Designing a minibinder for a VOC domain-containing protein

The target is a VOC domain-containing protein from Microbacteriaceae.

Target sequence: MAEISALTVFAGLPVRRLAKAVEWYGEVLGREPDAHPAPTIADYYLTPDRVPEHGTLQLREDAGRAGGGMVTINVEDIALFAQSLERVHVAFDTQEFRIDAVDVSSVTVGTFEDPDGNAVTVVQPHLRTRR

Starting binder: HKLSRKEKFALLKEYIELLAEFIKKVEKRRPDLDEEERARLVNLFLGLLNAGVQFIFGVDDEKVIRQFIEGFREFVEAYD

Co-folded model of the target and the binder:
């Protein structure tokens, strides 16, 4: 039986109206999409190097599925993310969980819903330095 | 029953504590990890963390979530 191997995967969020979702996520992410592969799709290459394979959030216009998506985004600075969410008037309570294992001291987790009802969870792992 | 955000965070806390315990057991079993192997263990931790976050915040059935956590607890307790 042959093993299936993939080159990458994109995280898709269905939205009711792409233009409105792009405006909203533009405020939250602080930038415009990196690509529009189709009139109904917008891609954000989320990592600083903007390599799609390293992390892509894909907004897909799909009224039937809008609000049914969920993603988790790991970030280096969850407080900056929370500040961006204030610009769109979204409550964003976070909790920190102590780990103290390997090179991880703790993790901070918060979740919110976008205007279509998609669940977005943000995680900041706090790494120990010089391990 | 739709779980509140507070209830989901409480369940996440239970899972994360087990995950941390598991990773500590793996570290004890492998005291001679080099830097590449430690990086892979960190990635394993992050992968399991993200999977648990997605599951717990994506499922509205508390019984299903607790069955998941108890299954993981049994695995971690048996790991040695």

Every structure and binding outcome here is computed, and none has been measured.

1. What effect does valine in place of the binder's Ile16 have on binding? Prediction: None to speak of. Both side chains rest against the target's Phe97 from the first helix, so isoleucine's extra carbon seems dispensable. The starting design remains the best so far.

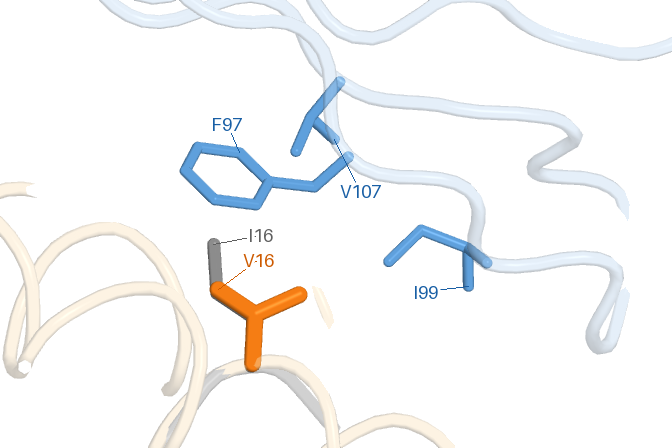
Valine (orange) in place of Ile16 (gray), with target residues Phe97, Ile99 and Val107 in blue. Each close-up shows one of several predicted models, with close polar atoms joined by dashes; the text counts only contacts that most of the models share.

2. Would the binder hold better or worse with valine in place of Arg5 and glycine in place of Lys13? Prediction: Neither, it should be similar. Val5 still meets the target's Thr111, while Gly13 almost loses touch with target Phe97. Gains and losses elsewhere may offset each other, and neither mutation is kept.

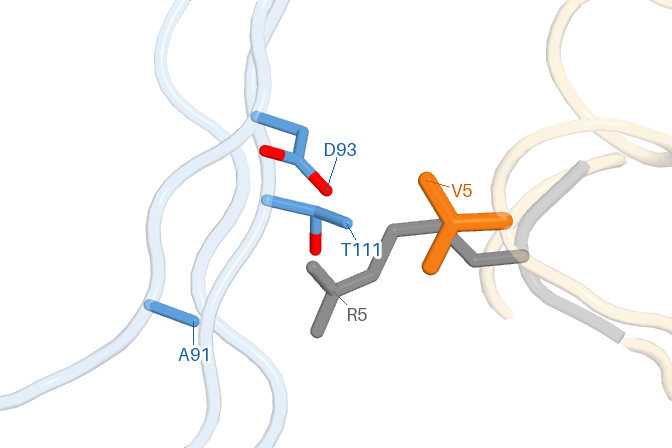
Valine in place of Arg5, with target Ala91, Asp93 and Thr111.

3. Does it hurt binding to put glutamine in place of Leu12 and tyrosine in place of Phe45? Prediction: Yes, badly. Leu12 normally covers the target's Phe97 and Val109, and binder Phe45 covers target Ile99, Val104 and Val107. Polar groups plausibly suit these greasy patches poorly, but the variant cannot be reliably placed on the target, leaving its contacts unknown.

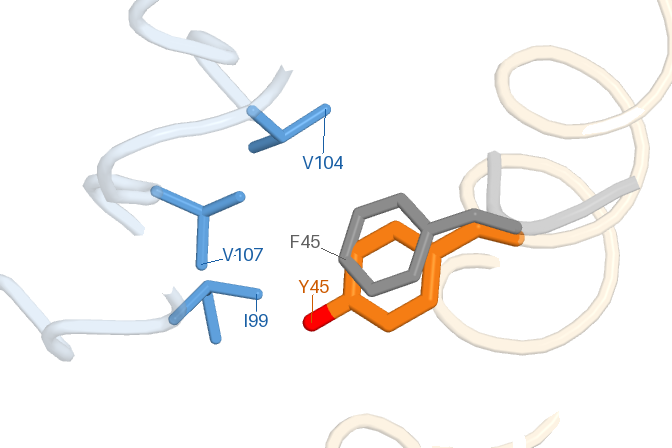
Tyrosine in place of Phe45, with target Ile99, Val104 and Val107.

4. Does the binder attach better with arginine in place of Phe9 and phenylalanine in place of Ile23? Prediction: No, less well. Phe9 lies across the target's Gln95, Phe97 and Val109, whereas arginine only grazes Gln95. Phe23 keeps target Val102 but loses Ala101. Either loss of packing could be responsible.

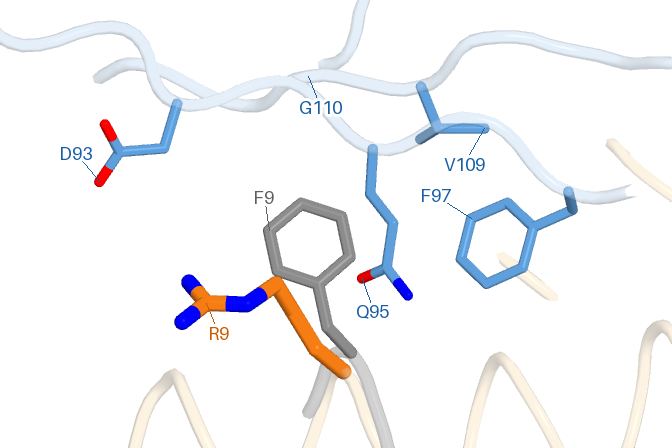
Arginine in place of Phe9, with target Gln95, Phe97 and Val109.

5. What, is the consequence of isoleucine in place of Leu49? Prediction: Negligible. On the second helix, leucine sits against the target's Val107, while isoleucine only brushes it and Ile99. New contacts elsewhere may compensate. Leucine stays.

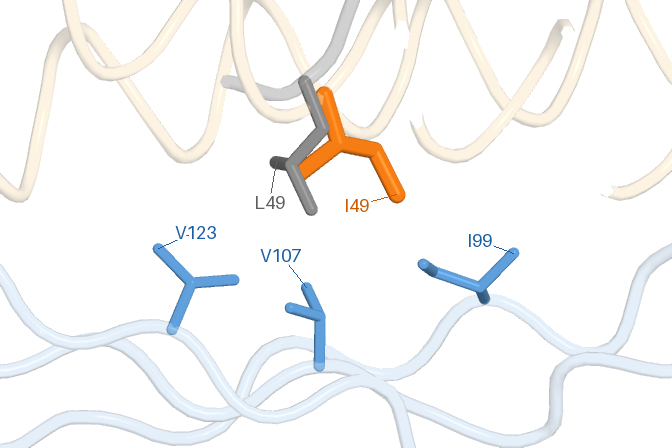
Isoleucine in place of Leu49, with target Ile99, Val107 and Val123.

6. Would binding be better or worse with isoleucine in place of Leu41? Prediction: Better. Both side chains reach from the second helix to Val102 in a target loop, and binder Val42 loses its contact with target Asp103. These contacts do not explain the gain. Ile41 is carried forward in the new best design so far.

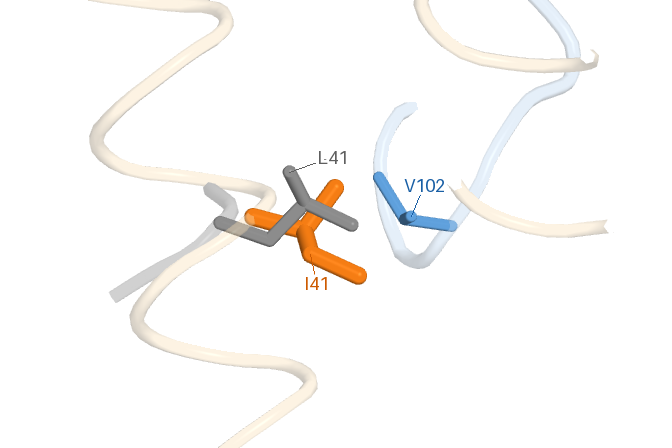
Isoleucine in place of Leu41, with target Val102.

7. Before tyrosine in place of Ile23 goes on an order sheet, does it hurt binding? Prediction: No, it is essentially neutral. The ring keeps the target's Ala101 and trades Val102 for Val104, perhaps an even exchange of nonpolar contact along that loop. Ile23 stays.

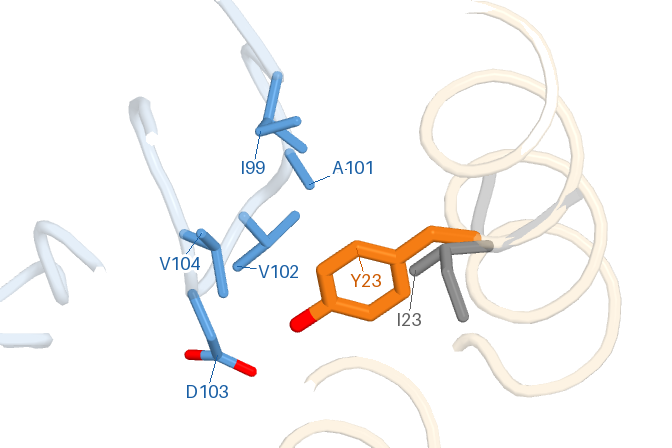
Tyrosine in place of Ile23, with target Ala101, Val102 and Val104.

8. Does the binder attach better with histidine in place of Phe9 and glutamate in place of Gln54? Prediction: No, far less well. His9 hydrogen-bonds to the target's Gln95 but gives up Phe97 and Val109. Glu54 keeps glutamine's hydrogen bond to target Thr72 and adds one to its backbone. The new bonds may not repay the lost hydrophobic packing or the cost of drawing a charge away from water.

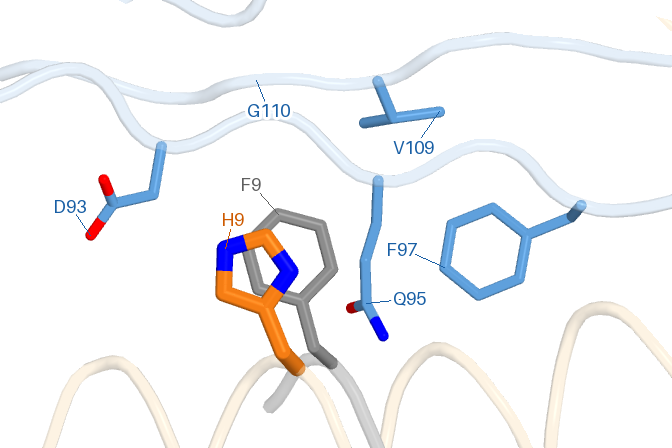
Histidine in place of Phe9, with target Gln95, Phe97 and Val109.

9. Which word describes binding after methionine goes in place of Lys13? Prediction: Decline. Both residues lean on the target's Phe97. Elsewhere, binder Asn50 loses its hydrogen bond to target Asn74, but the contacts at the mutated site offer no clear explanation.

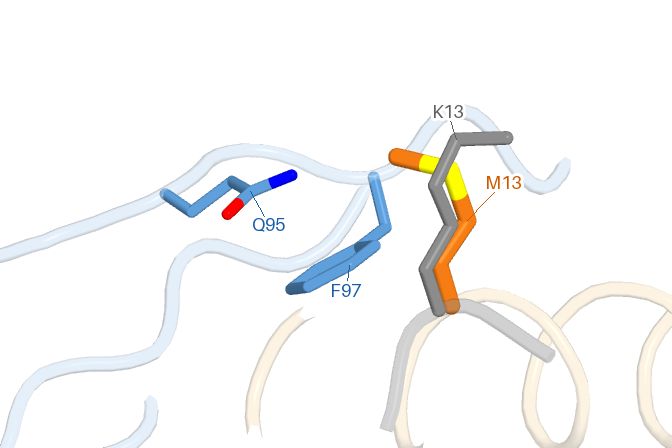
Methionine in place of Lys13, with target Gln95 and Phe97.

10. Would the binder fare better or worse with tyrosine in place of Lys24 and isoleucine in place of Gln54? Prediction: Much worse. Lys24 touches the target's Ala101, while tyrosine finds no lasting partner. Ile54 reaches target Thr72, but its hydrocarbon side chain cannot make glutamine's hydrogen bond. Either change could carry the cost.

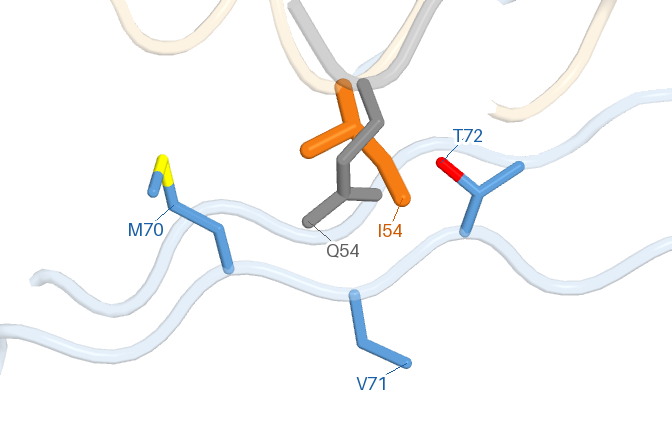
Isoleucine in place of Gln54, with target Met70, Val71 and Thr72.

11. Is there any harm in threonine in place of Ile23 and phenylalanine in place of Leu46? Prediction: Yes, binding suffers. Thr23 retains the target's Ala101 and Val102, and Phe46 adds target Val104 to Pro125. However, the binder's Arg38 loses its hydrogen bond to target Val102, and binder Ile41 no longer touches that residue, suggesting a looser hold on the loop.

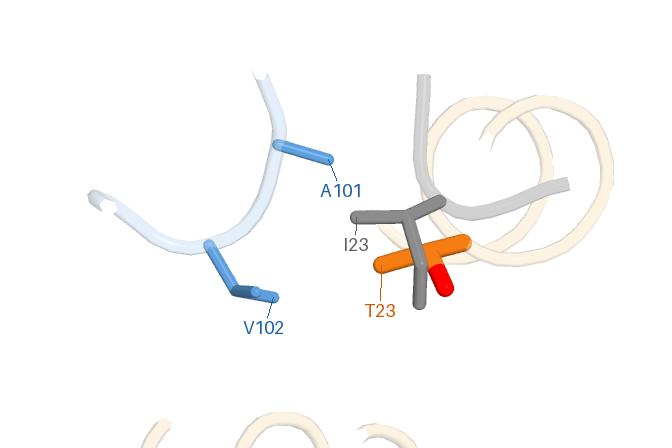
Threonine in place of Ile23, with target Ala101 and Val102.

12. Does attachment improve with lysine in place of Arg5 and tyrosine in place of Leu12? Prediction: No, it weakens. Lys5 stays on the target's Thr111 and adds a backbone hydrogen bond, while Tyr12 keeps target Phe97 and Val109. The larger ring may shift the fit, since binder Ile41 and Phe45 both lose packing, but neither mutation is tested alone.

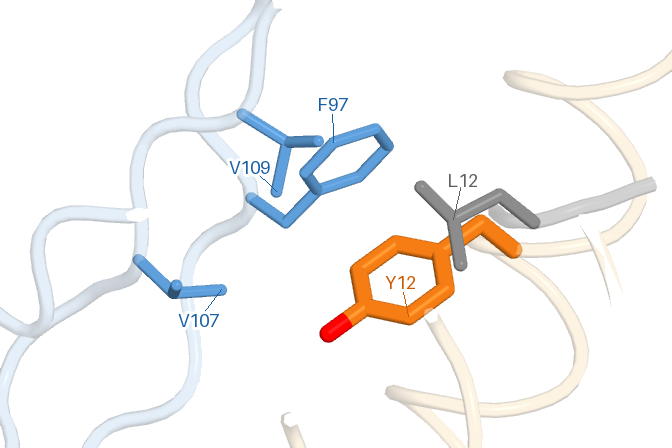
Tyrosine in place of Leu12, with target Phe97, Val107 and Val109.

13. What comes of valine in place of Ile16 and leucine in place of Phe45? Prediction: Improvement. Val16 keeps the target's Phe97, and Leu45 holds target Ile99 and Val104 while releasing Val107. Binder Asn50 switches its hydrogen bond from target Asn74 to Thr72. Valine alone is neutral in round 1, which points tentatively to leucine. Both mutations join the best design so far.

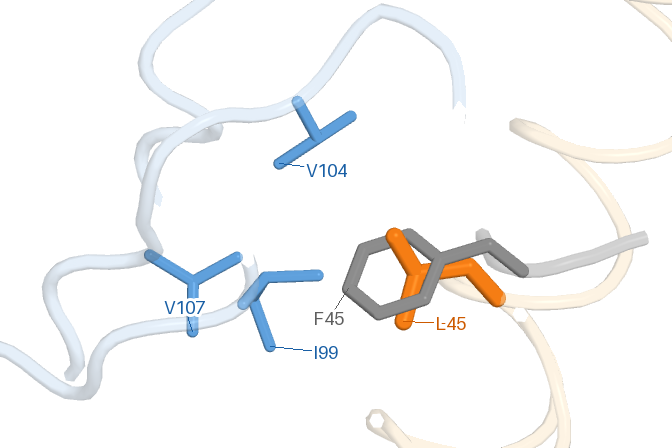
Leucine in place of Phe45, with target Ile99, Val104 and Val107.

14. Would binding be better or worse with serine in place of Ala10 and glycine in place of Lys13? Prediction: Better. Position 10 has no consistent target contact either way, and glycine largely withdraws from the target's Phe97. Binder Phe9 now reaches target Thr94, perhaps because the helix settles differently. Gly13 is also part of round 2's neutral pair, so neither mutation can claim the credit alone. Both are carried forward.

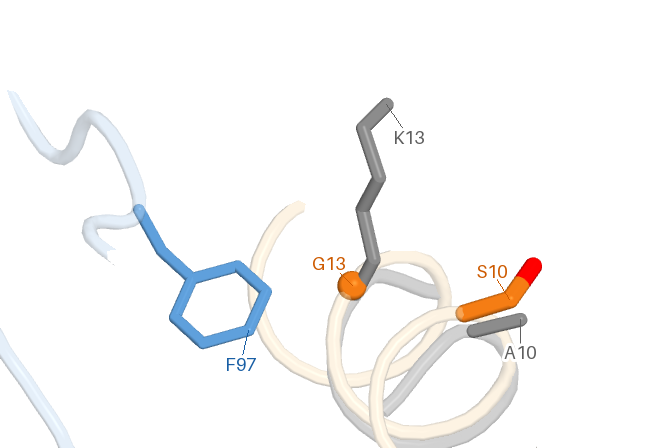
Glycine in place of Lys13 and serine in place of Ala10, with target Phe97.

15. Does it hurt to have phenylalanine in place of Leu12 and valine in place of Ala20? Prediction: Yes, binding suffers. Phe12 touches the target's Val109 as well as Phe97, and Val20 stays on target Ile99. Yet binder Leu49 loses target Val109 and Val123, so added bulk on the first helix may prop the second away.

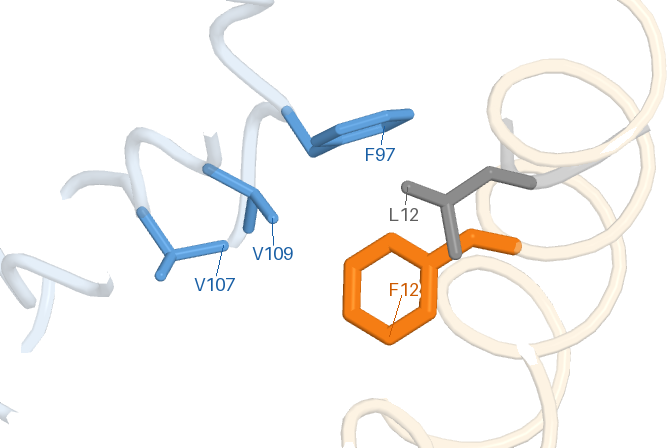
Phenylalanine in place of Leu12, with target Phe97, Val107 and Val109.

16. Does the binder attach better with phenylalanine back in place of Leu45? Prediction: No, less well. The ring regains the target's Val107, but binder Val42 loses target Val104 and binder Leu49 loses target Val109. This lone reversal supports leucine's role in round 13, possibly because a smaller side chain lets its neighbors settle.

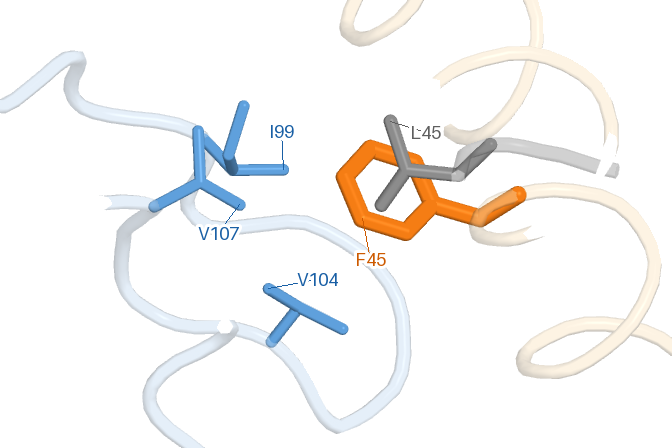
Phenylalanine in place of Leu45, with target Ile99, Val104 and Val107.

17. Briefly, what follows from lysine in place of Phe9 and tryptophan in place of Ile23? Prediction: A steep decline. Phe9 spans the target's Asp93, Thr94, Gln95 and Phe97, while lysine merely skims Asp93 and Gln95. Trp23 keeps target Val102 but loses Ala101. As in rounds 4 and 8, removing the phenyl ring is a plausible cause, though a second mutation clouds each comparison.

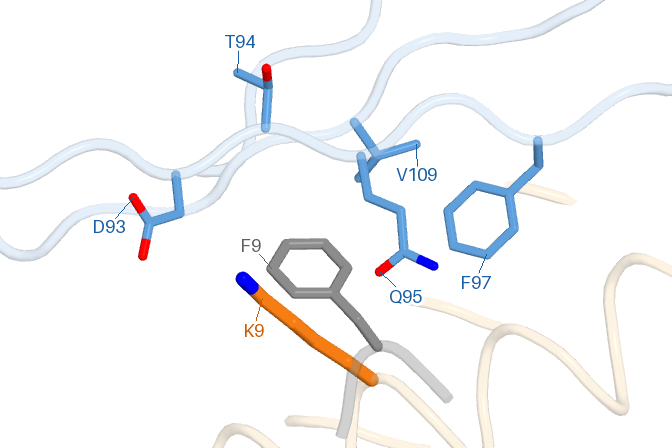
Lysine in place of Phe9, with target Asp93, Thr94, Gln95 and Phe97.

18. Would the binder hold better or worse with valine in place of Arg5 and isoleucine in place of Val53? Prediction: Worse. By now Arg5 forms a salt bridge with the target's Asp93 and a hydrogen bond to its Thr111 backbone. Valine makes neither, which may explain the contrast with round 2, where arginine only supplies packing. Ile53 keeps target Val109 and Thr121, though its extra bulk could also contribute.

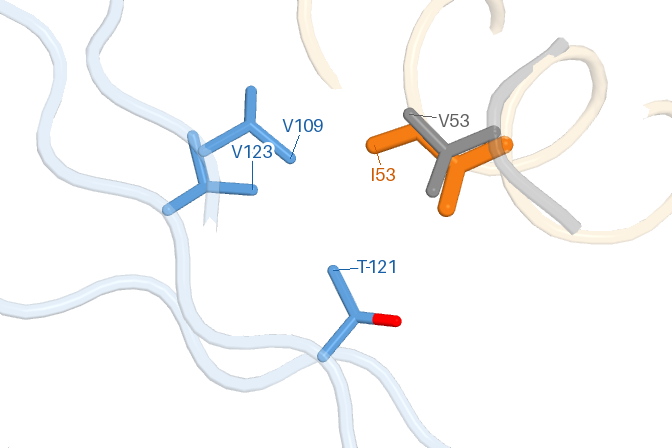
Isoleucine in place of Val53, with target Val109, Thr121 and Val123.

The best design overall comes from round 14. It carries Ser10, Gly13, Val16, Ile41 and Leu45, and is predicted to bind far better than the starting design.

Final binder: HKLSRKEKFSLLGEYVELLAEFIKKVEKRRPDLDEEERARIVNLLLGLLNAGVQFIFGVDDEKVIRQFIEGFREFVEAYD

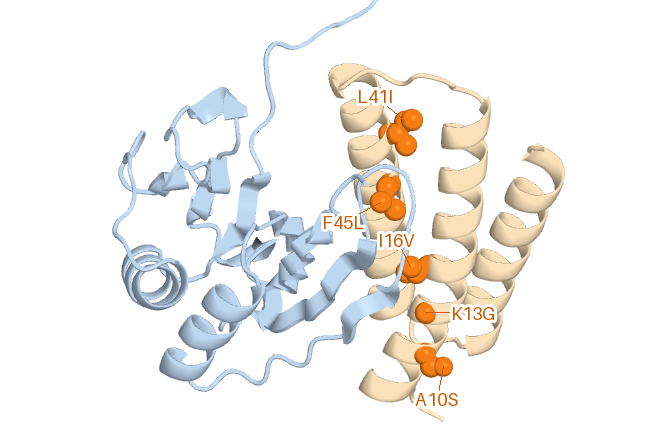
The final complex, with the target pale blue, the binder pale orange and side chains changed from the start as orange spheres.

What does this target want? The predictions favor two helices presenting a closely fitted hydrophobic face. On the first, binder Phe9, Leu12 and Val16 gather around the target's Phe97. The target loop from Ile99 to Val104 is held by the binder's small Ala20 and aliphatic Ile23, Ile41, Val42 and Leu45. Single mutations favor isoleucine over leucine at 41 and leucine over phenylalanine at 45. The binder's nonpolar Leu49, Val53 and Phe57 cover the target's strands.

Polar contacts complete the modelled interface. Binder Arg5 and Arg38 pair with target Asp93 and Asp103 respectively, binder Glu27 and Arg38 hydrogen-bond to the backbone of target Val102, and the amides of binder Asn50 and Gln54 meet target Thr72. Serine at binder position 10 and glycine at 13 are favored as a pair.

The predictions disfavor methionine at binder position 13. With the caution that paired mutations require, they also argue against polar or charged replacements for Phe9, rings or glutamine at 12, and glutamate or isoleucine at 54. Larger side chains and extra hydrogen bonds are no guarantee of better predicted binding, especially when neighboring packing is lost.